Replacements in an antibody Fv directed at a DUF3791 domain-containing protein

The target is a DUF3791 domain-containing protein from Prevotellaceae.

Target sequence: MDLTHNIIEYVNCCVGAFANRFKLTLAQSYAYLRRFKGIDFLIDCYAAEHTLSIEDVVEDIMLLCQKNGGRVGC

Starting Fv, numbered sequentially along each chain: VH: EVQLVQSGAEVKKPGESLKISCKGSGYSSTSYSDGWVRQMPGKGLEWMGIIIPDPGIVRYSPSFQGQVTISADKSITTAYLQWSSLKASDTAMYYCARTELMGLFEYWGQGTLVTVSS VL: DIVMTQTPLSSPVTLGQPASISCRSSQSLVNFFGYSALSWLQQRPGQPPRLLIYDASNRASGVPDRFSGSGAGTDFTLKISRVEAEDVGVYYCMQGVQYPFTFGGGTKVEIK

Predicted complex (target, then binder):
């Protein structure tokens, strides 16, 4: 299994789902998630997060970004 | 090679507080999550919640939300489960379980028996 | 919450014979990658649970190849091809696709 390929697809899907959930463009979603450590979280915690439904992952990254100063979902 | 070592058995009275621990040792990923699982005497397994220590995201099962506090100190690879006021119904075995690279809850602690009685 | 239903509740087997345990979920366990987030755990008497199978069919490290998992979506099976004495215990399925994570009720495997 190509783990790097799977992680890239996973991150892209999560960025899109976050954008949809919070009514952001893809560019806004990516910039926000990168700024507040959401992208890093998805990569670093792939093993724990990749089993979850996308809805639960989006909630986790929302909470993660809020702890790092983000305001989306507040 | 990851080993999870839990704090020892506890005998408590209703109304007392308690904090039990789960410390990881051996080679470990820097990214992991720890879950807490309750097993009442003679019963099955119940998921209580999970913590991802960096940056400390906690999710609780609705049955345990507000009943316990899950926390961690990543610098010593330790997770905690805490009650502010124990009840007799809290008598159970409590397991921690860690997820790193392979699959959900790939490592398990030995359990901490908590006995709460008058 | 996703309800996990295991059958049978008890599985007495003759040493050296196969055992088969069923787990059914109330909702699909398929995650983003198309894998089913279903784990099988073994709890030997007096011991903590141990991961046997993850993602429905992958054996955890150190698990003998007599254990195999199959199924997808909502219907899953754990098989032990030749039951040995050390396989006595309670087996649980668990879903990891949706919070709260939930377990099946357990299946006790014992030697008759």
């Amino acid at each position: 299994m190509d783990l790097t390929h799977n992680i890239i697809e996973y991150v892209n899907c999560c960025v899109g789902a976050f954008a949809n959930r919070f009514k952001l463009t893809l560019a806004q979603s990516y910039a926000y998630l990168r700024r507040f450590k959401g992208i890093d979280f998805l990569i670093d915690c792939y093993a724990a997060e990749h089993t979850l439904s996308i809805e639960d992952v989006v909630e986790d990254i929302m909470l993660l970004c809020q702890k790092n100063g983000g305001r989306v979902g507040c | 090679e990851v080993q999870l070592v839990q704090s020892g058995a506890e005998v408590k009275k209703p109304g007392e507080s308690l904090k039990i621990s789960c410390k990881g040792s051996g080679y470990s990923s820097t990214s992991y999550s720890d879950g807490w699982v309750r097993q009442m005497p003679g019963k099955g397994l119940e998921w209580m919640g999970i913590i991802i220590p960096d940056p400390g995201i906690v999710r609780y099962s609705p049955s345990f939300q507000g009943q316990v506090t899950i926390s961690a100190d990543k610098s010593i690879t330790t997770a905690y489960l805490q009650w502010s006021s124990l009840k007799a119904s809290d008598t159970a075995m409590y397991y921690c379980a860690r997820t790193e690279l392979m699959g959900l809850f790939e490592y398990w602690g030995q359990g901490t028996l908590v006995t709460v009685s008058s | 919450d996703i309800v996990m239903t295991q059958t049978p509740l008890s599985s007495p087997v003759t040493l050296g014979q196969p055992a088969s345990i069923s787990c059914r979920s109330s909702q699909s366990l398929v995650n983003f990658f198309g894998y089913s987030a279903l784990s099988w755990l073994q709890q030997r008497p007096g011991q903590p649970p141990r991961l046997l199978i993850y993602d429905a069919s992958n054996r955890a490290s150190g698990v003998p190849d007599r254990f195999s998992g199959s199924g997808a979506g909502t219907d899953f099976t754990l098989k032990i091809s030749r039951v040995e004495a050390e396989d006595v215990g309670v087996y649980y399925c668990m879903q990891g696709v949706q919070y709260p994570f939930t377990f099946g009720g357990g299946t006790k495997v014992e030697i008759k």

All structures and effects on binding described here come from computation, and none has been measured.

Design 1. Heavy-chain R59→K + light-chain Y99→L is predicted to diminish binding relative to the starting Fv, which remains the reference, or best design so far. Originally, both side chains engage target D60, the arginine by a salt bridge and the tyrosine by a hydrogen bond. The variant cannot be placed reliably, but leucine's lack of a polar group may contribute.

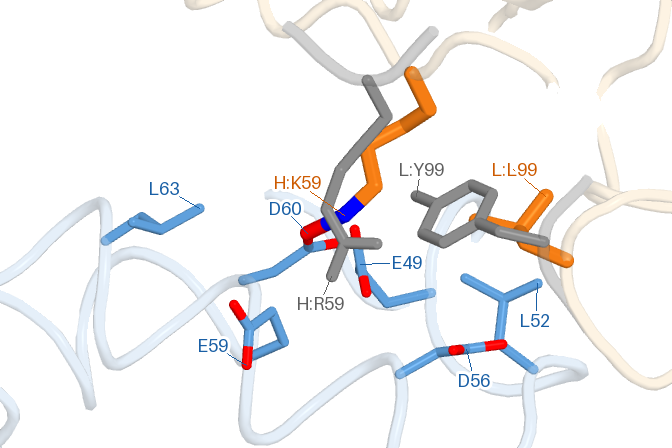
Light-chain Y99→L + heavy-chain R59→K near target L52, D56 and D60, with old side chains gray, new ones orange and target residues blue. Throughout, dashed lines are the polar contacts of just the one model drawn; a bond that most other predictions lack is treated as absent in the text.

Design 2. Heavy-chain T99→V + light-chain N31→S + light-chain A37→L + light-chain Y99→F is strongly disfavored by the calculation. No dependable complex emerges. Phenylalanine lacks the hydroxyl that bonds to target D60, serine may fall short of the target H50 backbone, and leucine may crowd target T51, but these possibilities cannot be separated.

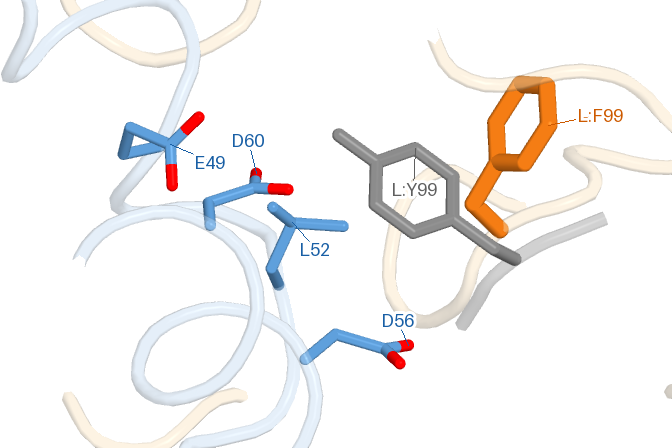
Light-chain Y99→F, superimposed on the reference pose, beside target L52, D56 and D60.

Design 3. Heavy-chain S31→K is predicted to boost binding and gives the new reference. Lysine still lies against target D44 but gives up serine's hydrogen bond to its backbone. A positive charge beside this acidic residue plausibly helps, although no salt bridge appears in this model.

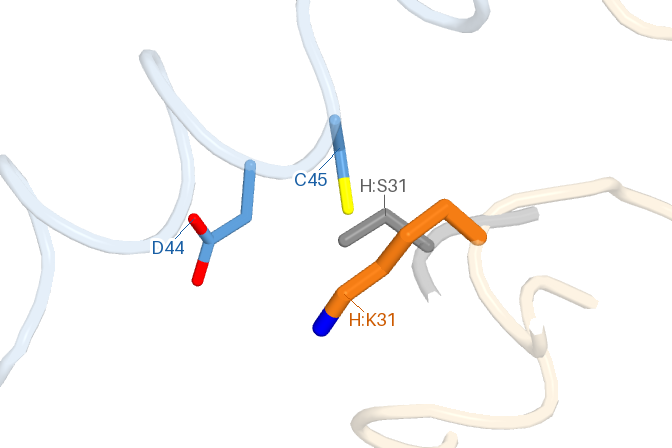
Heavy-chain S31→K beside target D44 and C45.

Design 4. For heavy-chain P55→A + light-chain G96→T + light-chain V97→F + light-chain Y99→R, the predicted effect is positive, and all are carried forward. Arginine forms salt bridges with target E49 and D60, where tyrosine offered a hydrogen bond to D60. The threonine backbone bonds to target T51, phenylalanine rests on target S53 while preserving the backbone bond there, and alanine keeps proline's contacts with target F41 and L64. Better charge pairing may contribute, though no replacement is isolated.

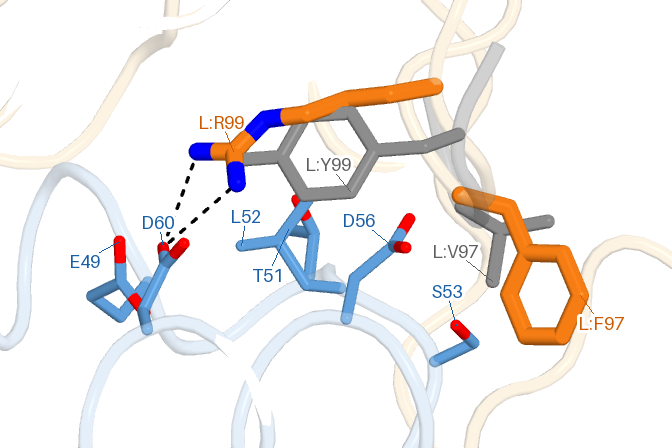
Light-chain Y99→R + light-chain V97→F with target E49, S53, D56 and D60.

Design 5. Light-chain R99→K leaves predicted binding about unchanged, and the reference keeps arginine. Lysine retains the salt bridge to target D60 and the contact with target L52 but loses the bridge to target E49, which therefore seems dispensable.

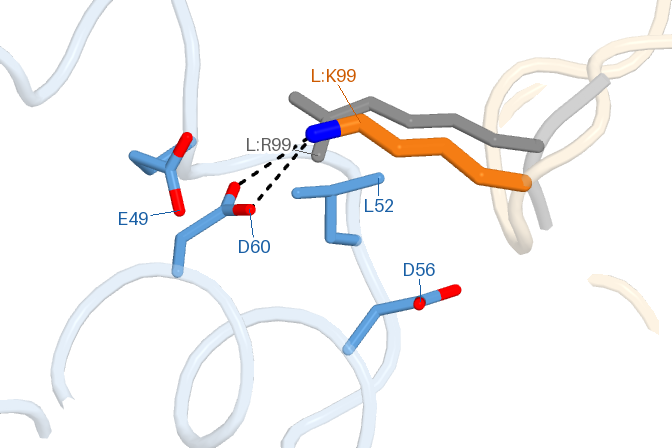
Light-chain R99→K among target E49, L52, D56 and D60.

Design 6. Heavy-chain A55→I + light-chain F33→L + light-chain Q98→D + light-chain R99→K is expected to be a much weaker binder. Phenylalanine spans target E9, Y10, C13 and Y46, whereas leucine reaches only Y10. Aspartate gains a hydrogen bond to target S53 but brings negative charge close to target D56. Since lysine alone is tolerated and isoleucine keeps alanine's contacts, lost aromatic packing and charge repulsion are the likelier causes.

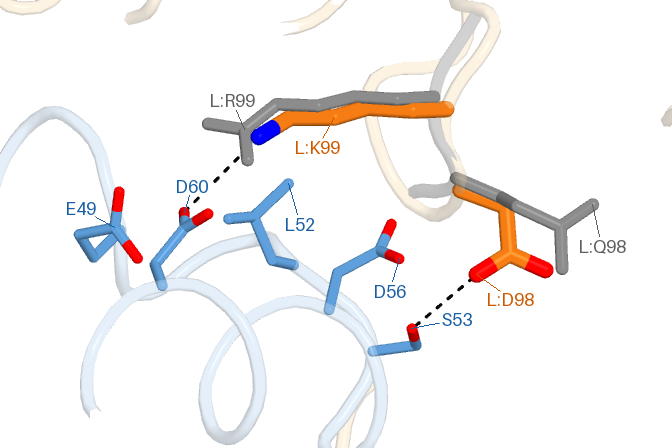
Light-chain R99→K + light-chain Q98→D near target S53, D56 and D60.

Design 7. The calculation disfavors heavy-chain K31→R + heavy-chain E100→R + heavy-chain L101→F + light-chain T96→A. In the current reference, heavy-chain K31 forms a salt bridge with target D44, which arginine exchanges for a hydrogen bond to the backbone. Light-chain A96 loses the backbone bond to target T51. These losses may outweigh the new phenylalanine's contact with target A47.

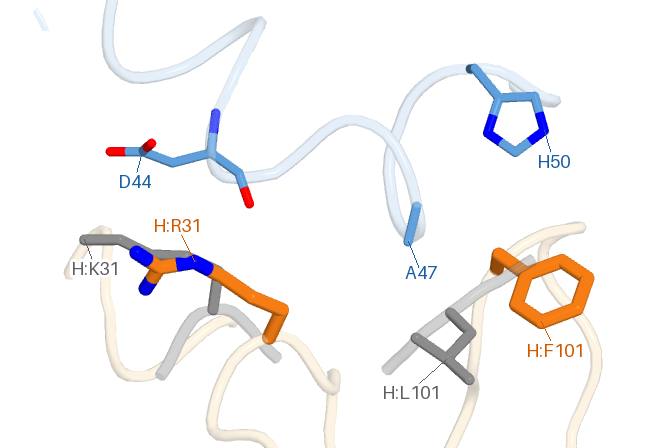
Heavy-chain K31→R + heavy-chain L101→F with target D44, A47 and H50.

Design 8. Heavy-chain G56→W + heavy-chain I57→E has a strongly negative predicted effect. Glutamate pairs with target K67 but abandons isoleucine's packing against target F41 and D60, while tryptophan finds no lasting partner. The salt bridge may be poor compensation for nonpolar contact, and removing glycine could also strain the loop.

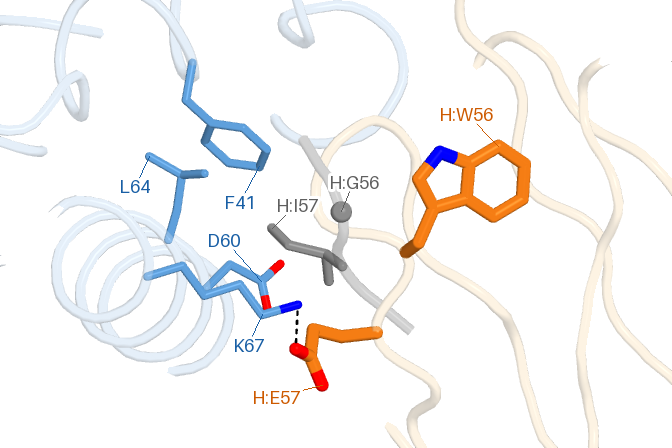
Heavy-chain I57→E + heavy-chain G56→W near target F41, D60, L64 and K67.

Design 9. Light-chain R99→L is predicted to diminish binding sharply. The backbone hydrogen bond to target D56 survives, but the salt bridges to target E49 and D60 and the contact with target L52 disappear. Comparison with lysine suggests that a polar partner for D60 matters, perhaps along with the reach to L52.

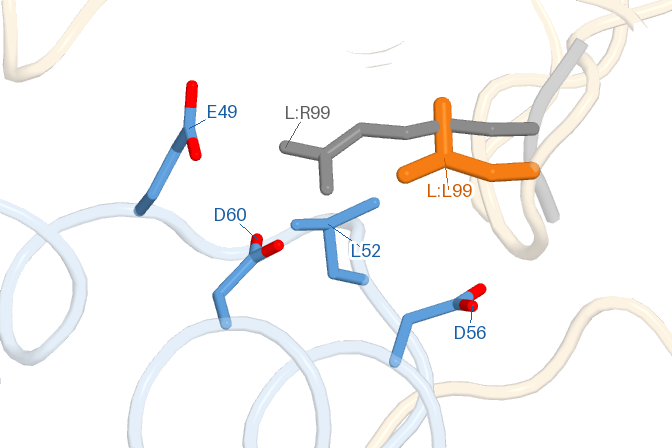
Light-chain R99→L among target E49, L52, D56 and D60.

Design 10. With light-chain F97→D + light-chain R99→Y, the Fv is expected to be a weaker binder. Aspartate maintains backbone bonding to target S53 but loses the ring's packing there. Tyrosine trades the salt bridges for a hydrogen bond to target D60, a remaining polar link that may explain why the penalty is milder than with leucine.

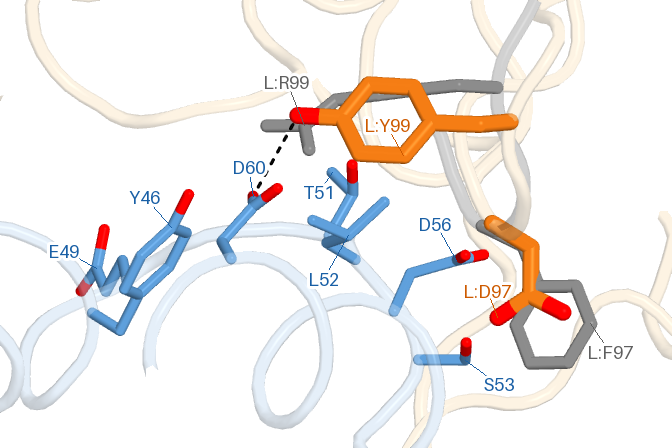
Light-chain R99→Y + light-chain F97→D with target E49, S53, D56 and D60.

Design 11. Heavy-chain L104→I + light-chain N31→D is heavily disfavored by the calculation, and its binding geometry is uncertain. In the reference, the leucine touches target A48 and the asparagine bonds to the backbone of target H50, T51 and L52. Aspartate lacks the amide's hydrogen-bond donor, a plausible cause, although the isoleucine may also contribute.

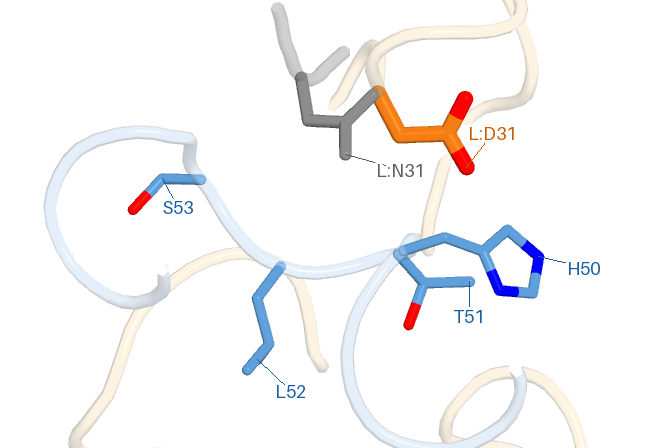
Light-chain N31→D beside target H50, T51, L52 and S53.

Design 12. For heavy-chain T99→Q + light-chain D55→W + light-chain T96→L + light-chain F101→W, the predicted effect is strongly negative. Glutamine loses threonine's packing against target A47 and A48, and leucine loses the backbone bond to target T51. Neither tryptophan gains a partner, suggesting that added bulk fits poorly along this stretch.

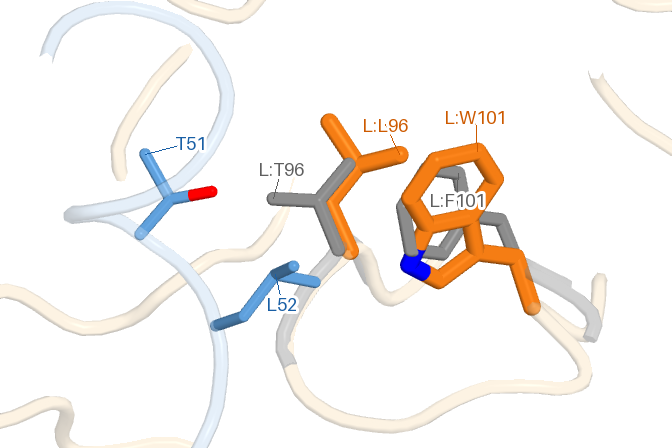
Light-chain T96→L + light-chain F101→W beside target T51 and L52.

Design 13. Heavy-chain S28→T is favored by the calculation and enters the reference. Neither residue touches the target consistently. Elsewhere, heavy-chain L104 and light-chain Y35 now meet target T51, and light-chain N31 settles against target L52, but local contacts do not explain the gain.

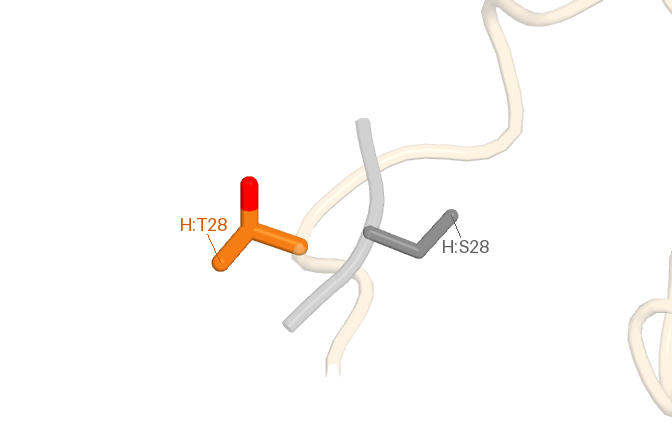
Heavy-chain S28→T, with the earlier binder superimposed on the new pose and no target residue near enough to draw.

Design 14. Heavy-chain T99→S is predicted to diminish binding greatly. Threonine rests against target A47, whereas serine makes no persistent contact. Heavy-chain G103 gains a backbone bond to A47, but the salt bridge from heavy-chain K31 to target D44 is lost. Threonine's methyl group may both supply packing and help position the loop.

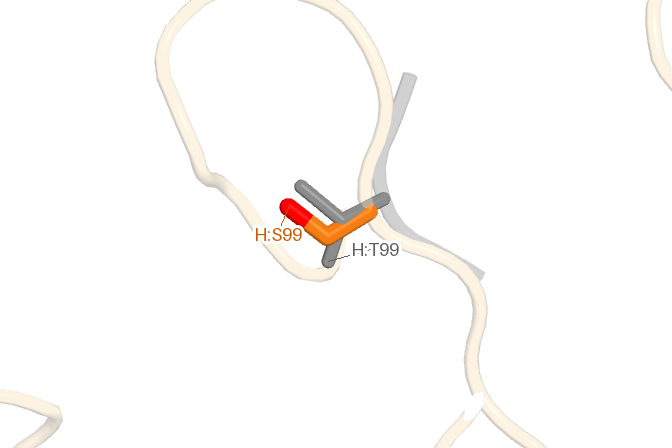
Heavy-chain T99→S, with the earlier binder overlaid on the new pose and no target residue within drawing range.

Design 15. Heavy-chain L101→E + light-chain A37→G is expected to be a stronger binder and becomes the reference. Glutamate, like leucine, only grazes target A47, and glycine gives up alanine's packing against target T51. The benefit may be indirect: light-chain Y35 and D55 gain hydrogen bonds to target N6 and H50, respectively, and heavy-chain T99 reaches target A48. Neither replacement can be credited alone.

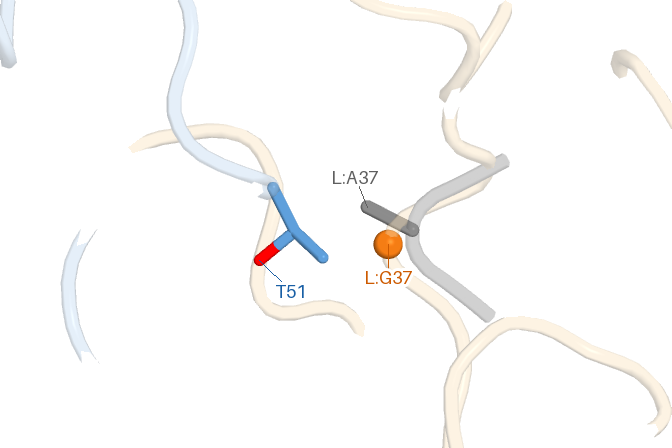
Light-chain A37→G beside target T51.

Design 16. Heavy-chain I57→L + heavy-chain M102→E + light-chain F33→M + light-chain R99→Y is roughly neutral in the calculation and is not retained. Leucine keeps the contacts with target F41 and D60 and adds L63, while glutamate stays peripheral. Methionine covers target E9, Y10 and C13, though not Y46, and tyrosine hydrogen-bonds to target D60. The main interactions seem preserved, although gains and losses could be cancelling.

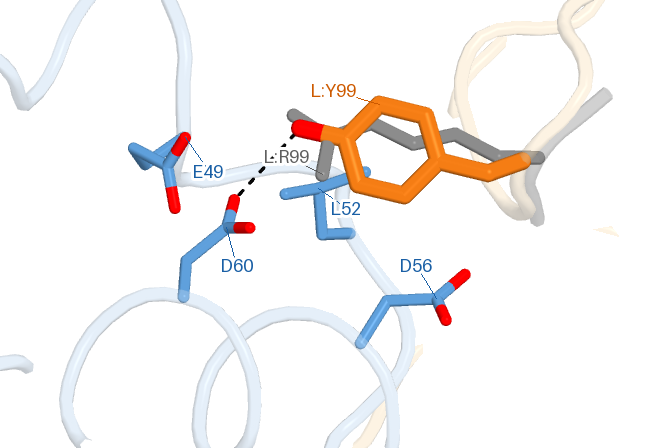
Light-chain R99→Y among target E49, L52, D56 and D60.

Design 17. Heavy-chain M102→T has essentially no predicted effect, so the reference stands. Both side chains merely brush target A47 and H50, consistent with a tolerant position at the edge of the interface.

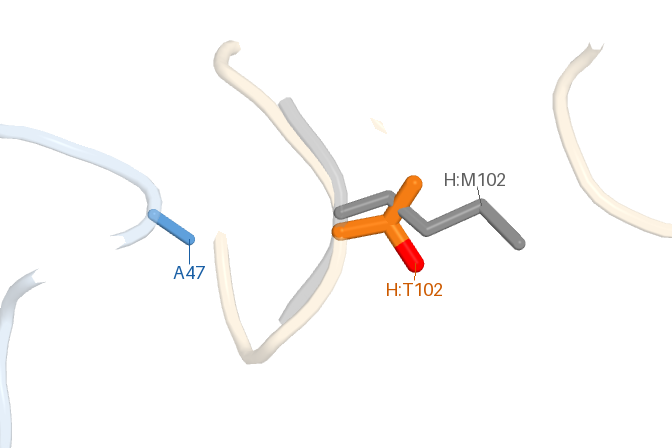
Heavy-chain M102→T near target A47.

Design 18. Light-chain N31→L is expected to be a far weaker binder, and no reliable bound arrangement is found. Leucine is similar in size to asparagine, but its side chain cannot hydrogen-bond to the backbone of target H50, T51 and L52. This isolated replacement points to the amide as an anchor.

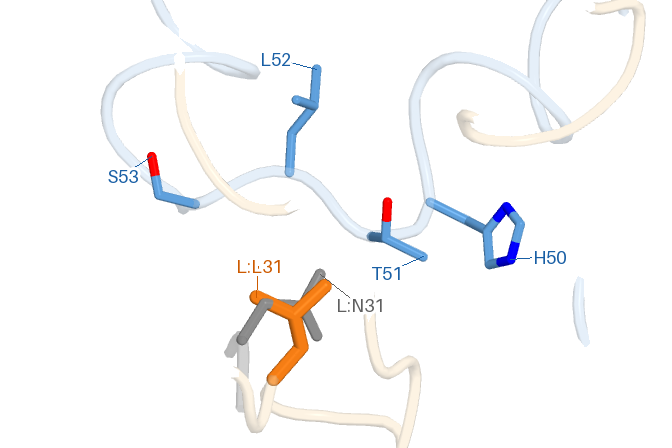
Light-chain N31→L, superimposed on the reference pose, beside target H50, T51, L52 and S53.

Design 15 is the best overall and is predicted to bind far better than the starting Fv. It carries heavy-chain S28→T + S31→K + P55→A + L101→E and light-chain A37→G + G96→T + V97→F + Y99→R.

Final sequence: VH: EVQLVQSGAEVKKPGESLKISCKGSGYTSTKYSDGWVRQMPGKGLEWMGIIIPDAGIVRYSPSFQGQVTISADKSITTAYLQWSSLKASDTAMYYCARTEEMGLFEYWGQGTLVTVSS VL: DIVMTQTPLSSPVTLGQPASISCRSSQSLVNFFGYSGLSWLQQRPGQPPRLLIYDASNRASGVPDRFSGSGAGTDFTLKISRVEAEDVGVYYCMQTFQRPFTFGGGTKVEIK

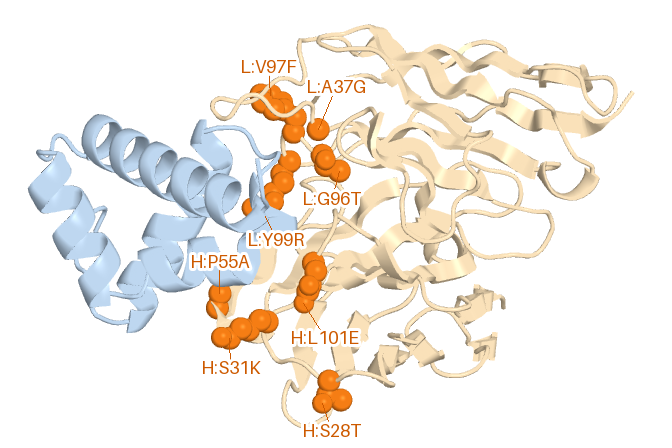
The final complex, with the target pale blue, the binder pale orange and side chains that differ from the start as orange spheres.

The predictions favor a binder that grips target H50 through S53 with hydrogen bonds, using the amide of light-chain N31 and the backbones of light-chain T96 and F97. At light-chain position 99, they favor a long polar partner for target D60: arginine or lysine, with tyrosine tolerated in some combinations. Heavy-chain K31 similarly complements target D44.

The favored packing comes from large nonpolar side chains at light-chain positions 32 and 33 around target C13, an aliphatic residue at heavy-chain position 57 against target F41, and heavy-chain T99 against target A47 and A48. The calculation disfavors leucine at light-chain positions 31 and 99 and serine at heavy-chain position 99. Less certainly, because the evidence comes from combined replacements, it also argues against extra bulk around target T51 and L52, and against acidic residues at heavy-chain position 57 or light-chain positions 31, 97 and 98.